Client: The target is a DNA-J related domain-containing protein from Vibrio.

Target sequence: MTGSTECEVKSHRQADNPLLWSVLHLIENNVDGLKIHTLASQLADAGLIPSLDESPEKDLFKRNFLLMNALYQLQELLIPEKWLQVEAMNIQLFSYRSGENAIDKNNPLREYYLDWSHYEADTGEVKRLYG

Starting nanobody sequence: QVQLQESGGGLVQPGGSLRLSCAASGDISNIIGTGWYRQAPGHQRELVAVKTDGGLSLYTESVKGRFTISRDNARKMVYLQMNSLKPEDTAVYYCNAFKYNGVDPLYPFQAYWGQGTQVTVSS

Consultant: All structures and binding outcomes here are computed predictions, not measurements.

Client: What happens to binding when the nanobody carries Tyr100Glu?

Consultant: It probably stays level, so the starting design remains the running best. In CDR3, Tyr100 only grazes target Leu48, and glutamate finds no lasting partner. The binder shifts, losing some contacts made by its Gln44 and Ser57 at no apparent net cost.

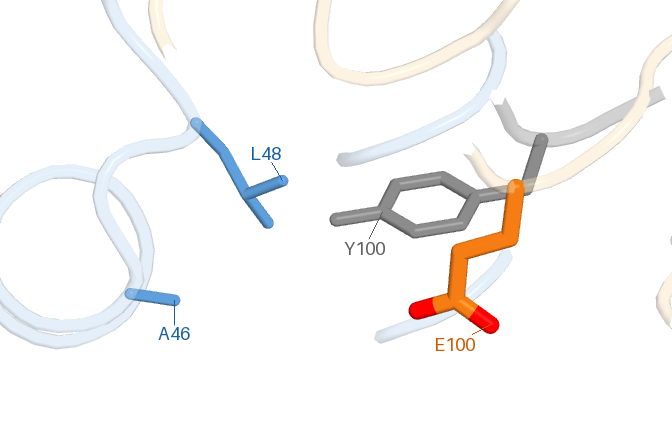
Binder mutation Tyr100Glu, with the old side chain gray, the new one orange, and target Ala46 and Leu48 blue. Throughout, dashed lines are the polar contacts of just the one model drawn; the text counts only contacts that most of the models share.

Client: Is the Leu106Asp variant predicted to be the better binder?

Consultant: No, it is predicted comparable and is not kept. This CDR3 leucine rests against target Pro18 and Pro50, whereas aspartate merely brushes Pro50. That hydrophobic contact seems to contribute little.

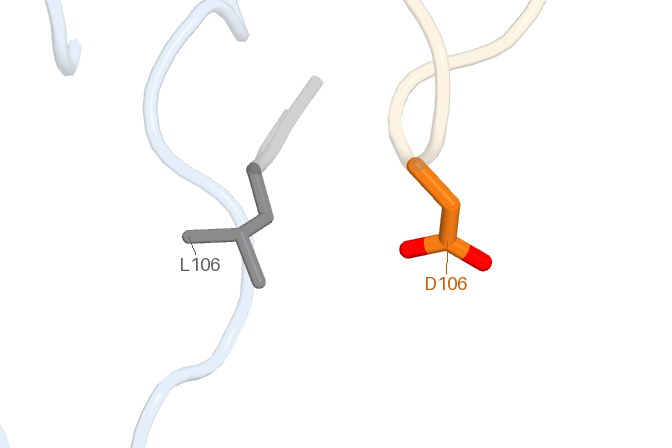
Leu106Asp, with the old binder overlaid on the new pose and no target residue near enough to draw.

Client: How does Leu58Val change affinity for the target?

Consultant: It probably lowers it sharply. In CDR2, Leu58 nestles among the target's helical residues Leu24, Leu77 and Leu78. With valine, the binder has no reliable placement, plausibly because the shorter, beta-branched side chain cannot fill this hydrophobic patch.

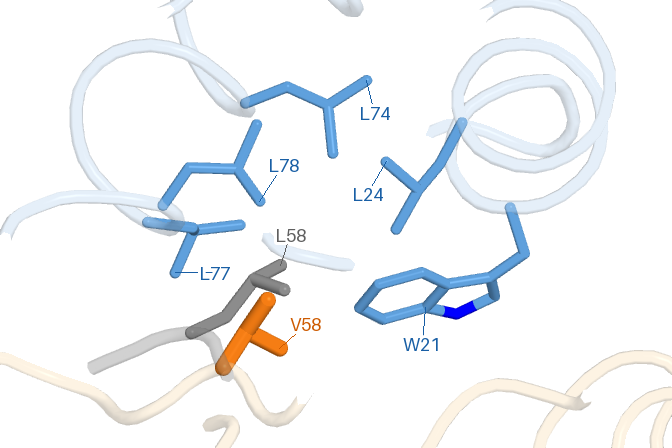
Leu58Val with target Trp21, Leu24, Leu74, Leu77 and Leu78.

Client: What happens to binding with Leu106Glu?

Consultant: It probably stays level, and the running best stands. In a shifted pose, glutamate still lies against target Pro50 but gives up Pro18. As with aspartate, this CDR3 position appears to tolerate a charge without profiting from it.

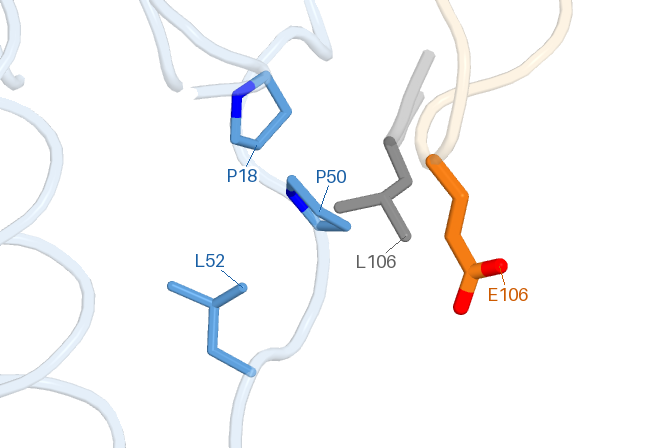
Leu106Glu with target Pro18, Pro50 and Leu52.

Client: Is Gly54Ser predicted to bind better?

Consultant: No, predicted worse. This CDR2 glycine sits just within reach of target Glu28, and the serine variant cannot be placed with confidence. The loop may need glycine's small size or backbone freedom.

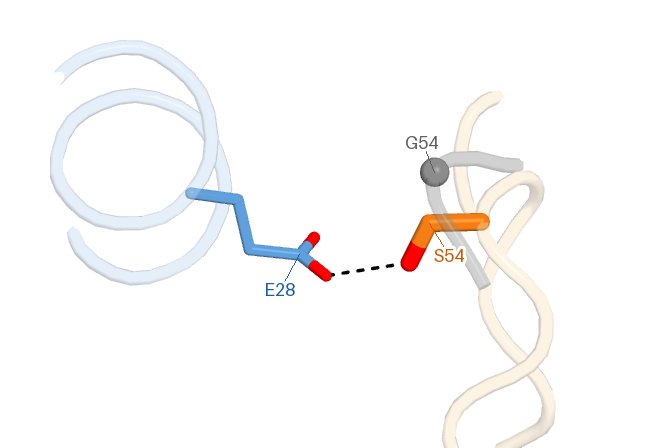
Gly54Ser with target Glu28.

Client: How does Phe109Ala change affinity?

Consultant: It probably raises it, and this variant becomes the running best. In CDR3, Phe109 lies against target Trp21 and Ser22. Alanine gives up those contacts, but the binder's framework Tyr37 gains a hydrogen bond to Trp21. Removing the bulky ring may let the tryptophan settle better against the binder.

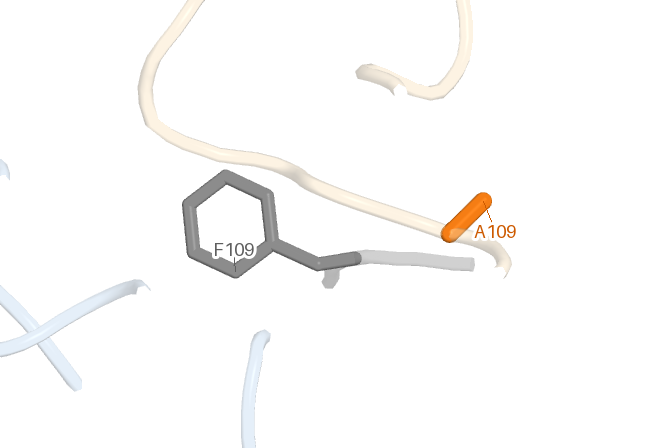
Phe109Ala, with the old binder overlaid on the new pose and no target residue near enough to draw.

Client: What happens to binding when Thr52Tyr is added?

Consultant: It probably deteriorates severely. In CDR2, Thr52 touches target Leu24 and hydrogen-bonds to target Glu28, a mixed setting suited to its methyl and hydroxyl groups. The tyrosine variant has no convincing pose, perhaps because the ring is too large for the site.

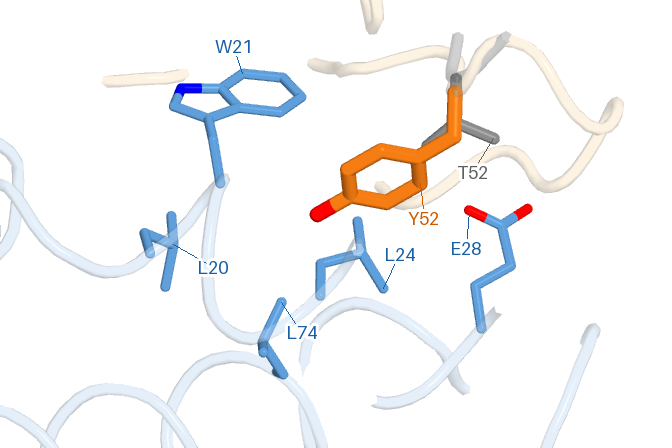
Thr52Tyr overlaid on the earlier design's pose, with target Leu20, Trp21, Leu24, Glu28 and Leu74.

Client: Is Thr52Ile predicted to beat the running best?

Consultant: No, it is predicted far worse, again without a dependable pose. Isoleucine keeps threonine's branching but is larger and has no hydroxyl for target Glu28. Together, the two replacements suggest a need for a small hydrogen-bond donor.

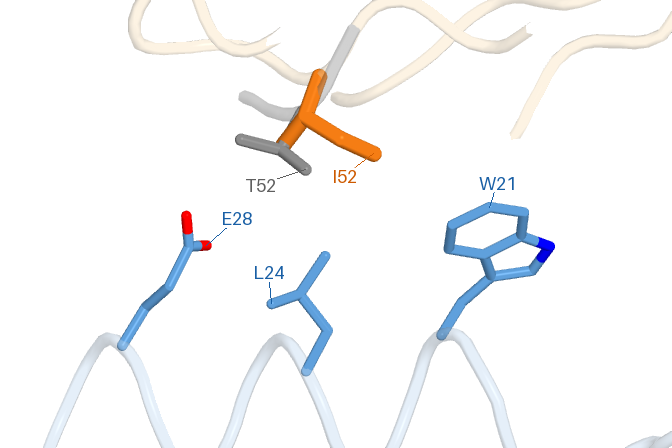
Thr52Ile with target Trp21, Leu24 and Glu28.

Client: What does Ile32Met do to affinity?

Consultant: It probably leaves it unchanged, so isoleucine stays. This CDR1 residue trades contact with target Trp21 for contact with target His25, apparently an even exchange of one ring for another.

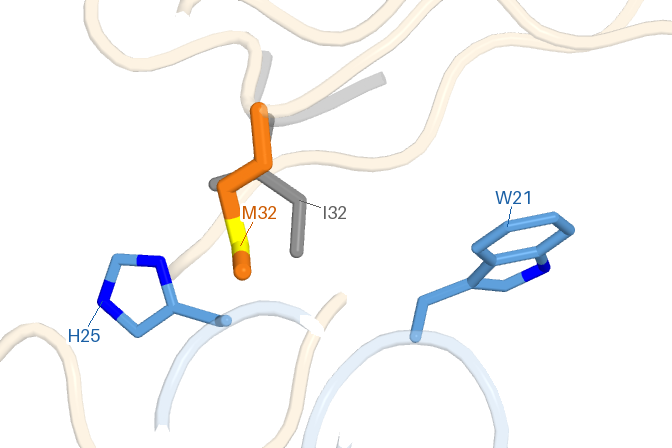
Ile32Met with target Trp21 and His25.

Client: What happens to binding with Gly33Ala?

Consultant: It probably improves, and the mutation joins Phe109Ala in the running best. Glycine at this CDR1 position has no persistent contact, while alanine meets target Trp21 as the pose adjusts. The added methyl plausibly fills a small gap beside the indole ring.

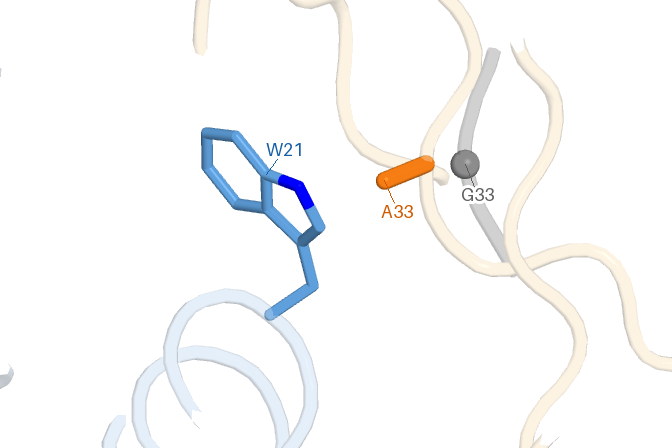
Gly33Ala with target Trp21.

Client: Is Phe98Trp predicted to be the better binder?

Consultant: No, predicted worse. Either ring at this CDR3 position contacts target Trp21, but with the larger one the binder moves. Its Tyr100 leaves target Leu48, and its Glu61 approaches target Glu76. Lost packing and repulsion between the acids could both contribute.

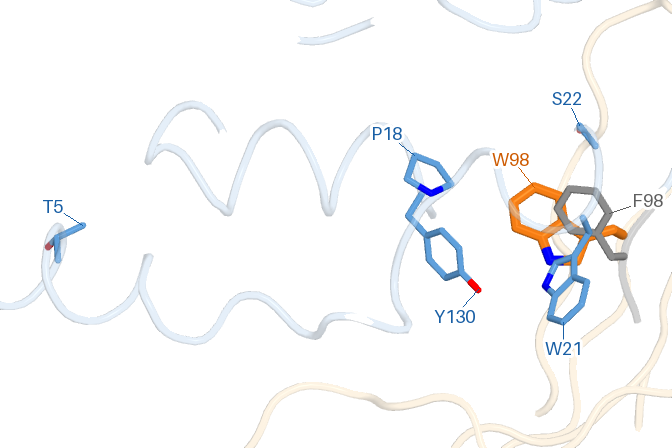
Phe98Trp with target Thr5, Pro18, Trp21, Ser22 and Tyr130.

Client: How does Tyr59Arg change affinity?

Consultant: It probably lowers it greatly. In the running best, this CDR2 tyrosine only skims target Leu77. Arginine forms a salt bridge with target Glu81, but the pose shifts. The contacts alone do not explain so large a loss, though tyrosine may help support this part of the binder.

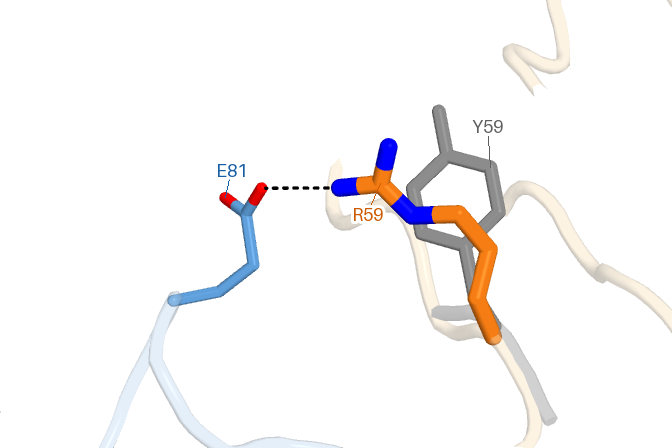
Tyr59Arg with target Glu81.

Client: What happens to binding when the nanobody carries Pro108Gly?

Consultant: It probably improves, and the mutation is carried forward. The CDR3 proline leans on target Gly47 and Leu48, whereas glycine holds no stable contact. The binder repositions, and its Ile32 regains contact with target Trp21. A more flexible loop may allow a better fit there.

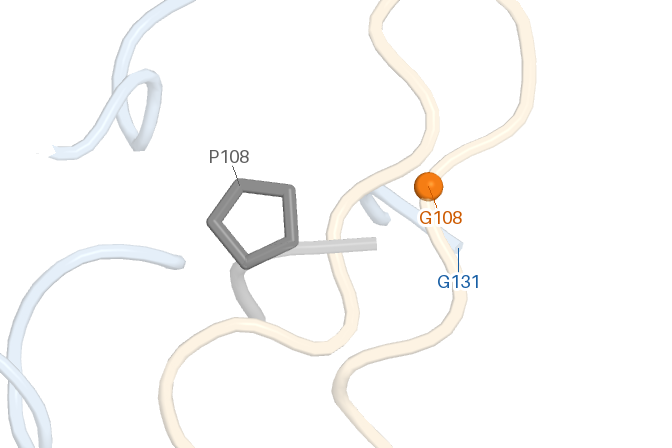
Pro108Gly, with the old binder overlaid on the new pose and target Gly131 shown.

Client: Is Thr34Met predicted to bind better?

Consultant: No, predicted worse. Neither residue at this CDR1 position consistently touches the target, so the contacts offer no explanation.

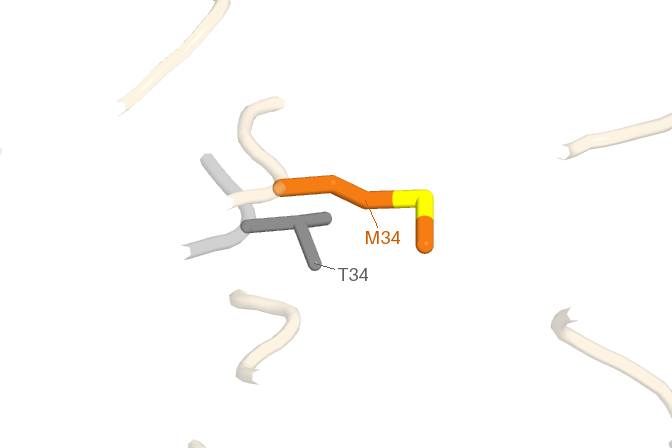
Thr34Met, with no target residue near enough to draw.

Client: How does Tyr59Leu affect affinity?

Consultant: It probably lowers it. The backbone hydrogen bond between this CDR2 position and target Leu77, present in the running best, survives, but binder Tyr100 loses contact with target Ser22. Since arginine also fares poorly, the tyrosine side chain may have a structural role.

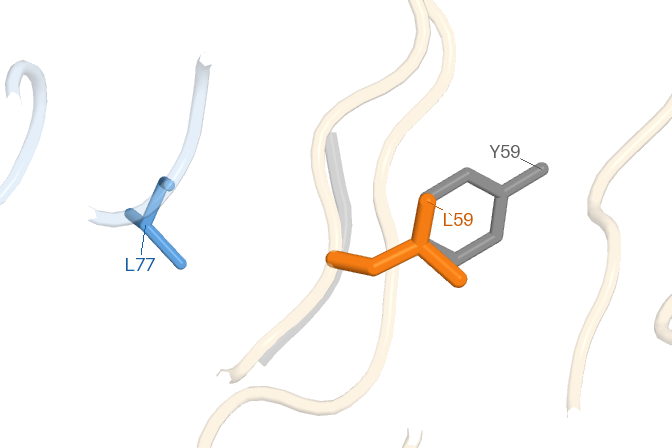
Tyr59Leu with target Leu77.

Client: What happens to binding with Gly102Thr?

Consultant: It probably stays level, so glycine remains. This CDR3 position has no lasting target contact before or after. Binder Glu61 comes near the like-charged target Glu76 without an evident penalty, which suggests that this pairing alone is not decisive.

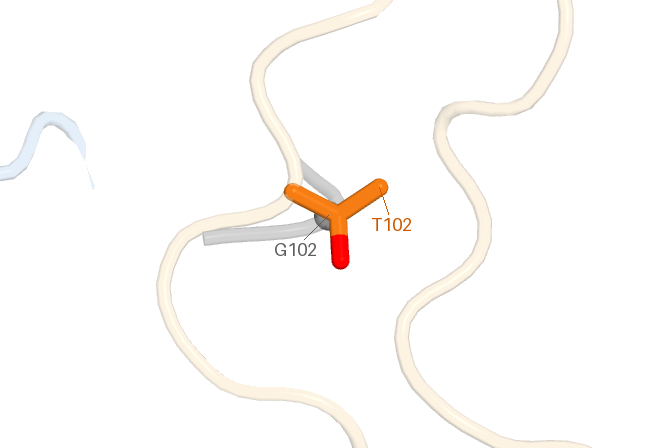
Gly102Thr, with no target residue near enough to draw.

Client: Is the Leu58Ile variant predicted to be better?

Consultant: No, predicted worse. Isoleucine keeps this CDR2 position's contacts with target Trp21, Leu77 and Leu78 but loses Leu24. The pose shifts, and binder Tyr59 and Lys64 lose their hydrogen bonds to the target backbone at Leu77 and Glu76, respectively. As with valine, branching close to the backbone seems to be a poor fit.

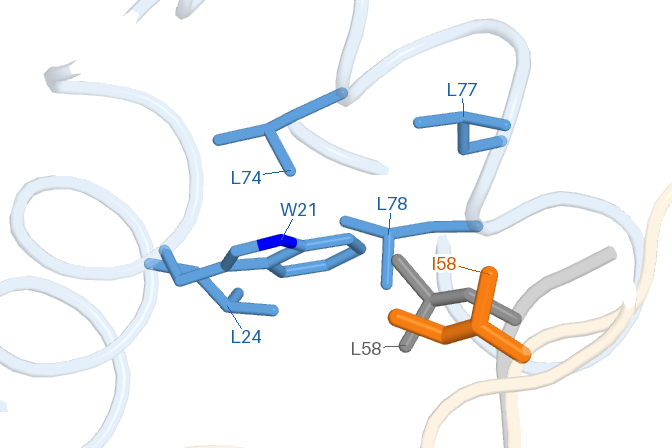
Leu58Ile with target Trp21, Leu24, Leu74, Leu77 and Leu78.

Client: How does Leu56Ser + Tyr100Glu + Tyr107Pro change affinity?

Consultant: It probably raises it, giving a new running best. In CDR2, Leu56 lies against the target's charged Glu28, Glu81 and Lys82. Serine hydrogen-bonds to Glu28 and Lys82, seemingly a better match for that polar surface. Binder Asp53 also gains a hydrogen bond to target His25.

In CDR3, Tyr100 contacts target Ser22, His25 and Leu48, while glutamate keeps Leu48 and hydrogen-bonds to Ser22. Binder Tyr107 has no steady partner, and proline only grazes target Pro18. No single mutation can take the credit: Tyr100Glu is predicted neutral alone in the starting design, and the others are not tried separately.

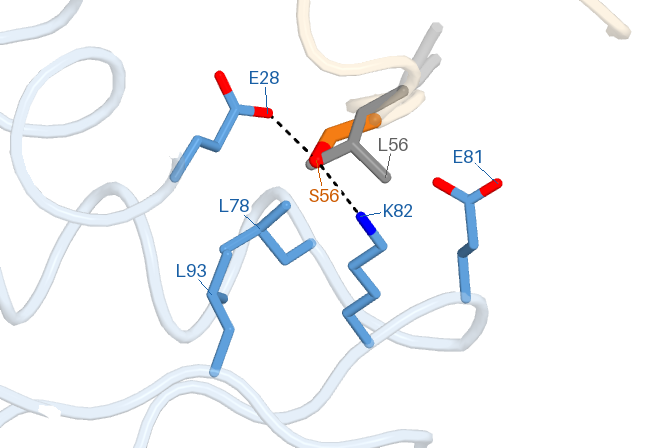
Leu56Ser with target Glu28, Leu78, Glu81, Lys82 and Leu93.

Client: Which design is best overall?

Consultant: The one carrying Gly33Ala + Leu56Ser + Tyr100Glu + Tyr107Pro + Pro108Gly + Phe109Ala. It is predicted to bind far better than the starting nanobody, and its interface is modelled with confidence.

Final sequence: QVQLQESGGGLVQPGGSLRLSCAASGDISNIIATGWYRQAPGHQRELVAVKTDGGSSLYTESVKGRFTISRDNARKMVYLQMNSLKPEDTAVYYCNAFKENGVDPLPGAQAYWGQGTQVTVSS

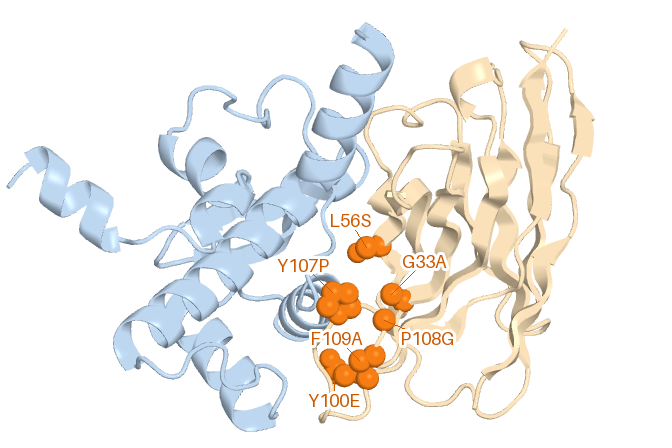
The whole final complex, with the target pale blue, the binder pale orange, and side chains that differ from the start as orange spheres.

Client: What does this target want from a binder?

Consultant: The predictions favor a close hydrophobic fit around target Trp21 and the neighboring Leu24, Leu77 and Leu78. Binder Leu58 spans that patch, and leucine's shape appears to matter. Binder Ile32, Ala33, Leu47, Val50 and Phe98 surround the tryptophan, with alanine preferred over glycine at 33 and phenylalanine over tryptophan at 98.

Beside that patch, they favor small hydroxyl side chains: binder Thr52 for target Glu28, and Ser56 for target Glu28 and Lys82, although the serine is supported only in combination. Hydrogen bonds involving backbone atoms tie binder Ser57, Tyr59 and Lys64 to the target stretch from Glu76 to Glu81. In CDR3, small residues are favored at 108 and 109, even at the expense of direct contacts.

The predictions argue against beta-branching at binder position 58, larger side chains at 52, serine at 54 and methionine at 34. They also favor keeping binder Tyr59, even over a replacement that offers a salt bridge.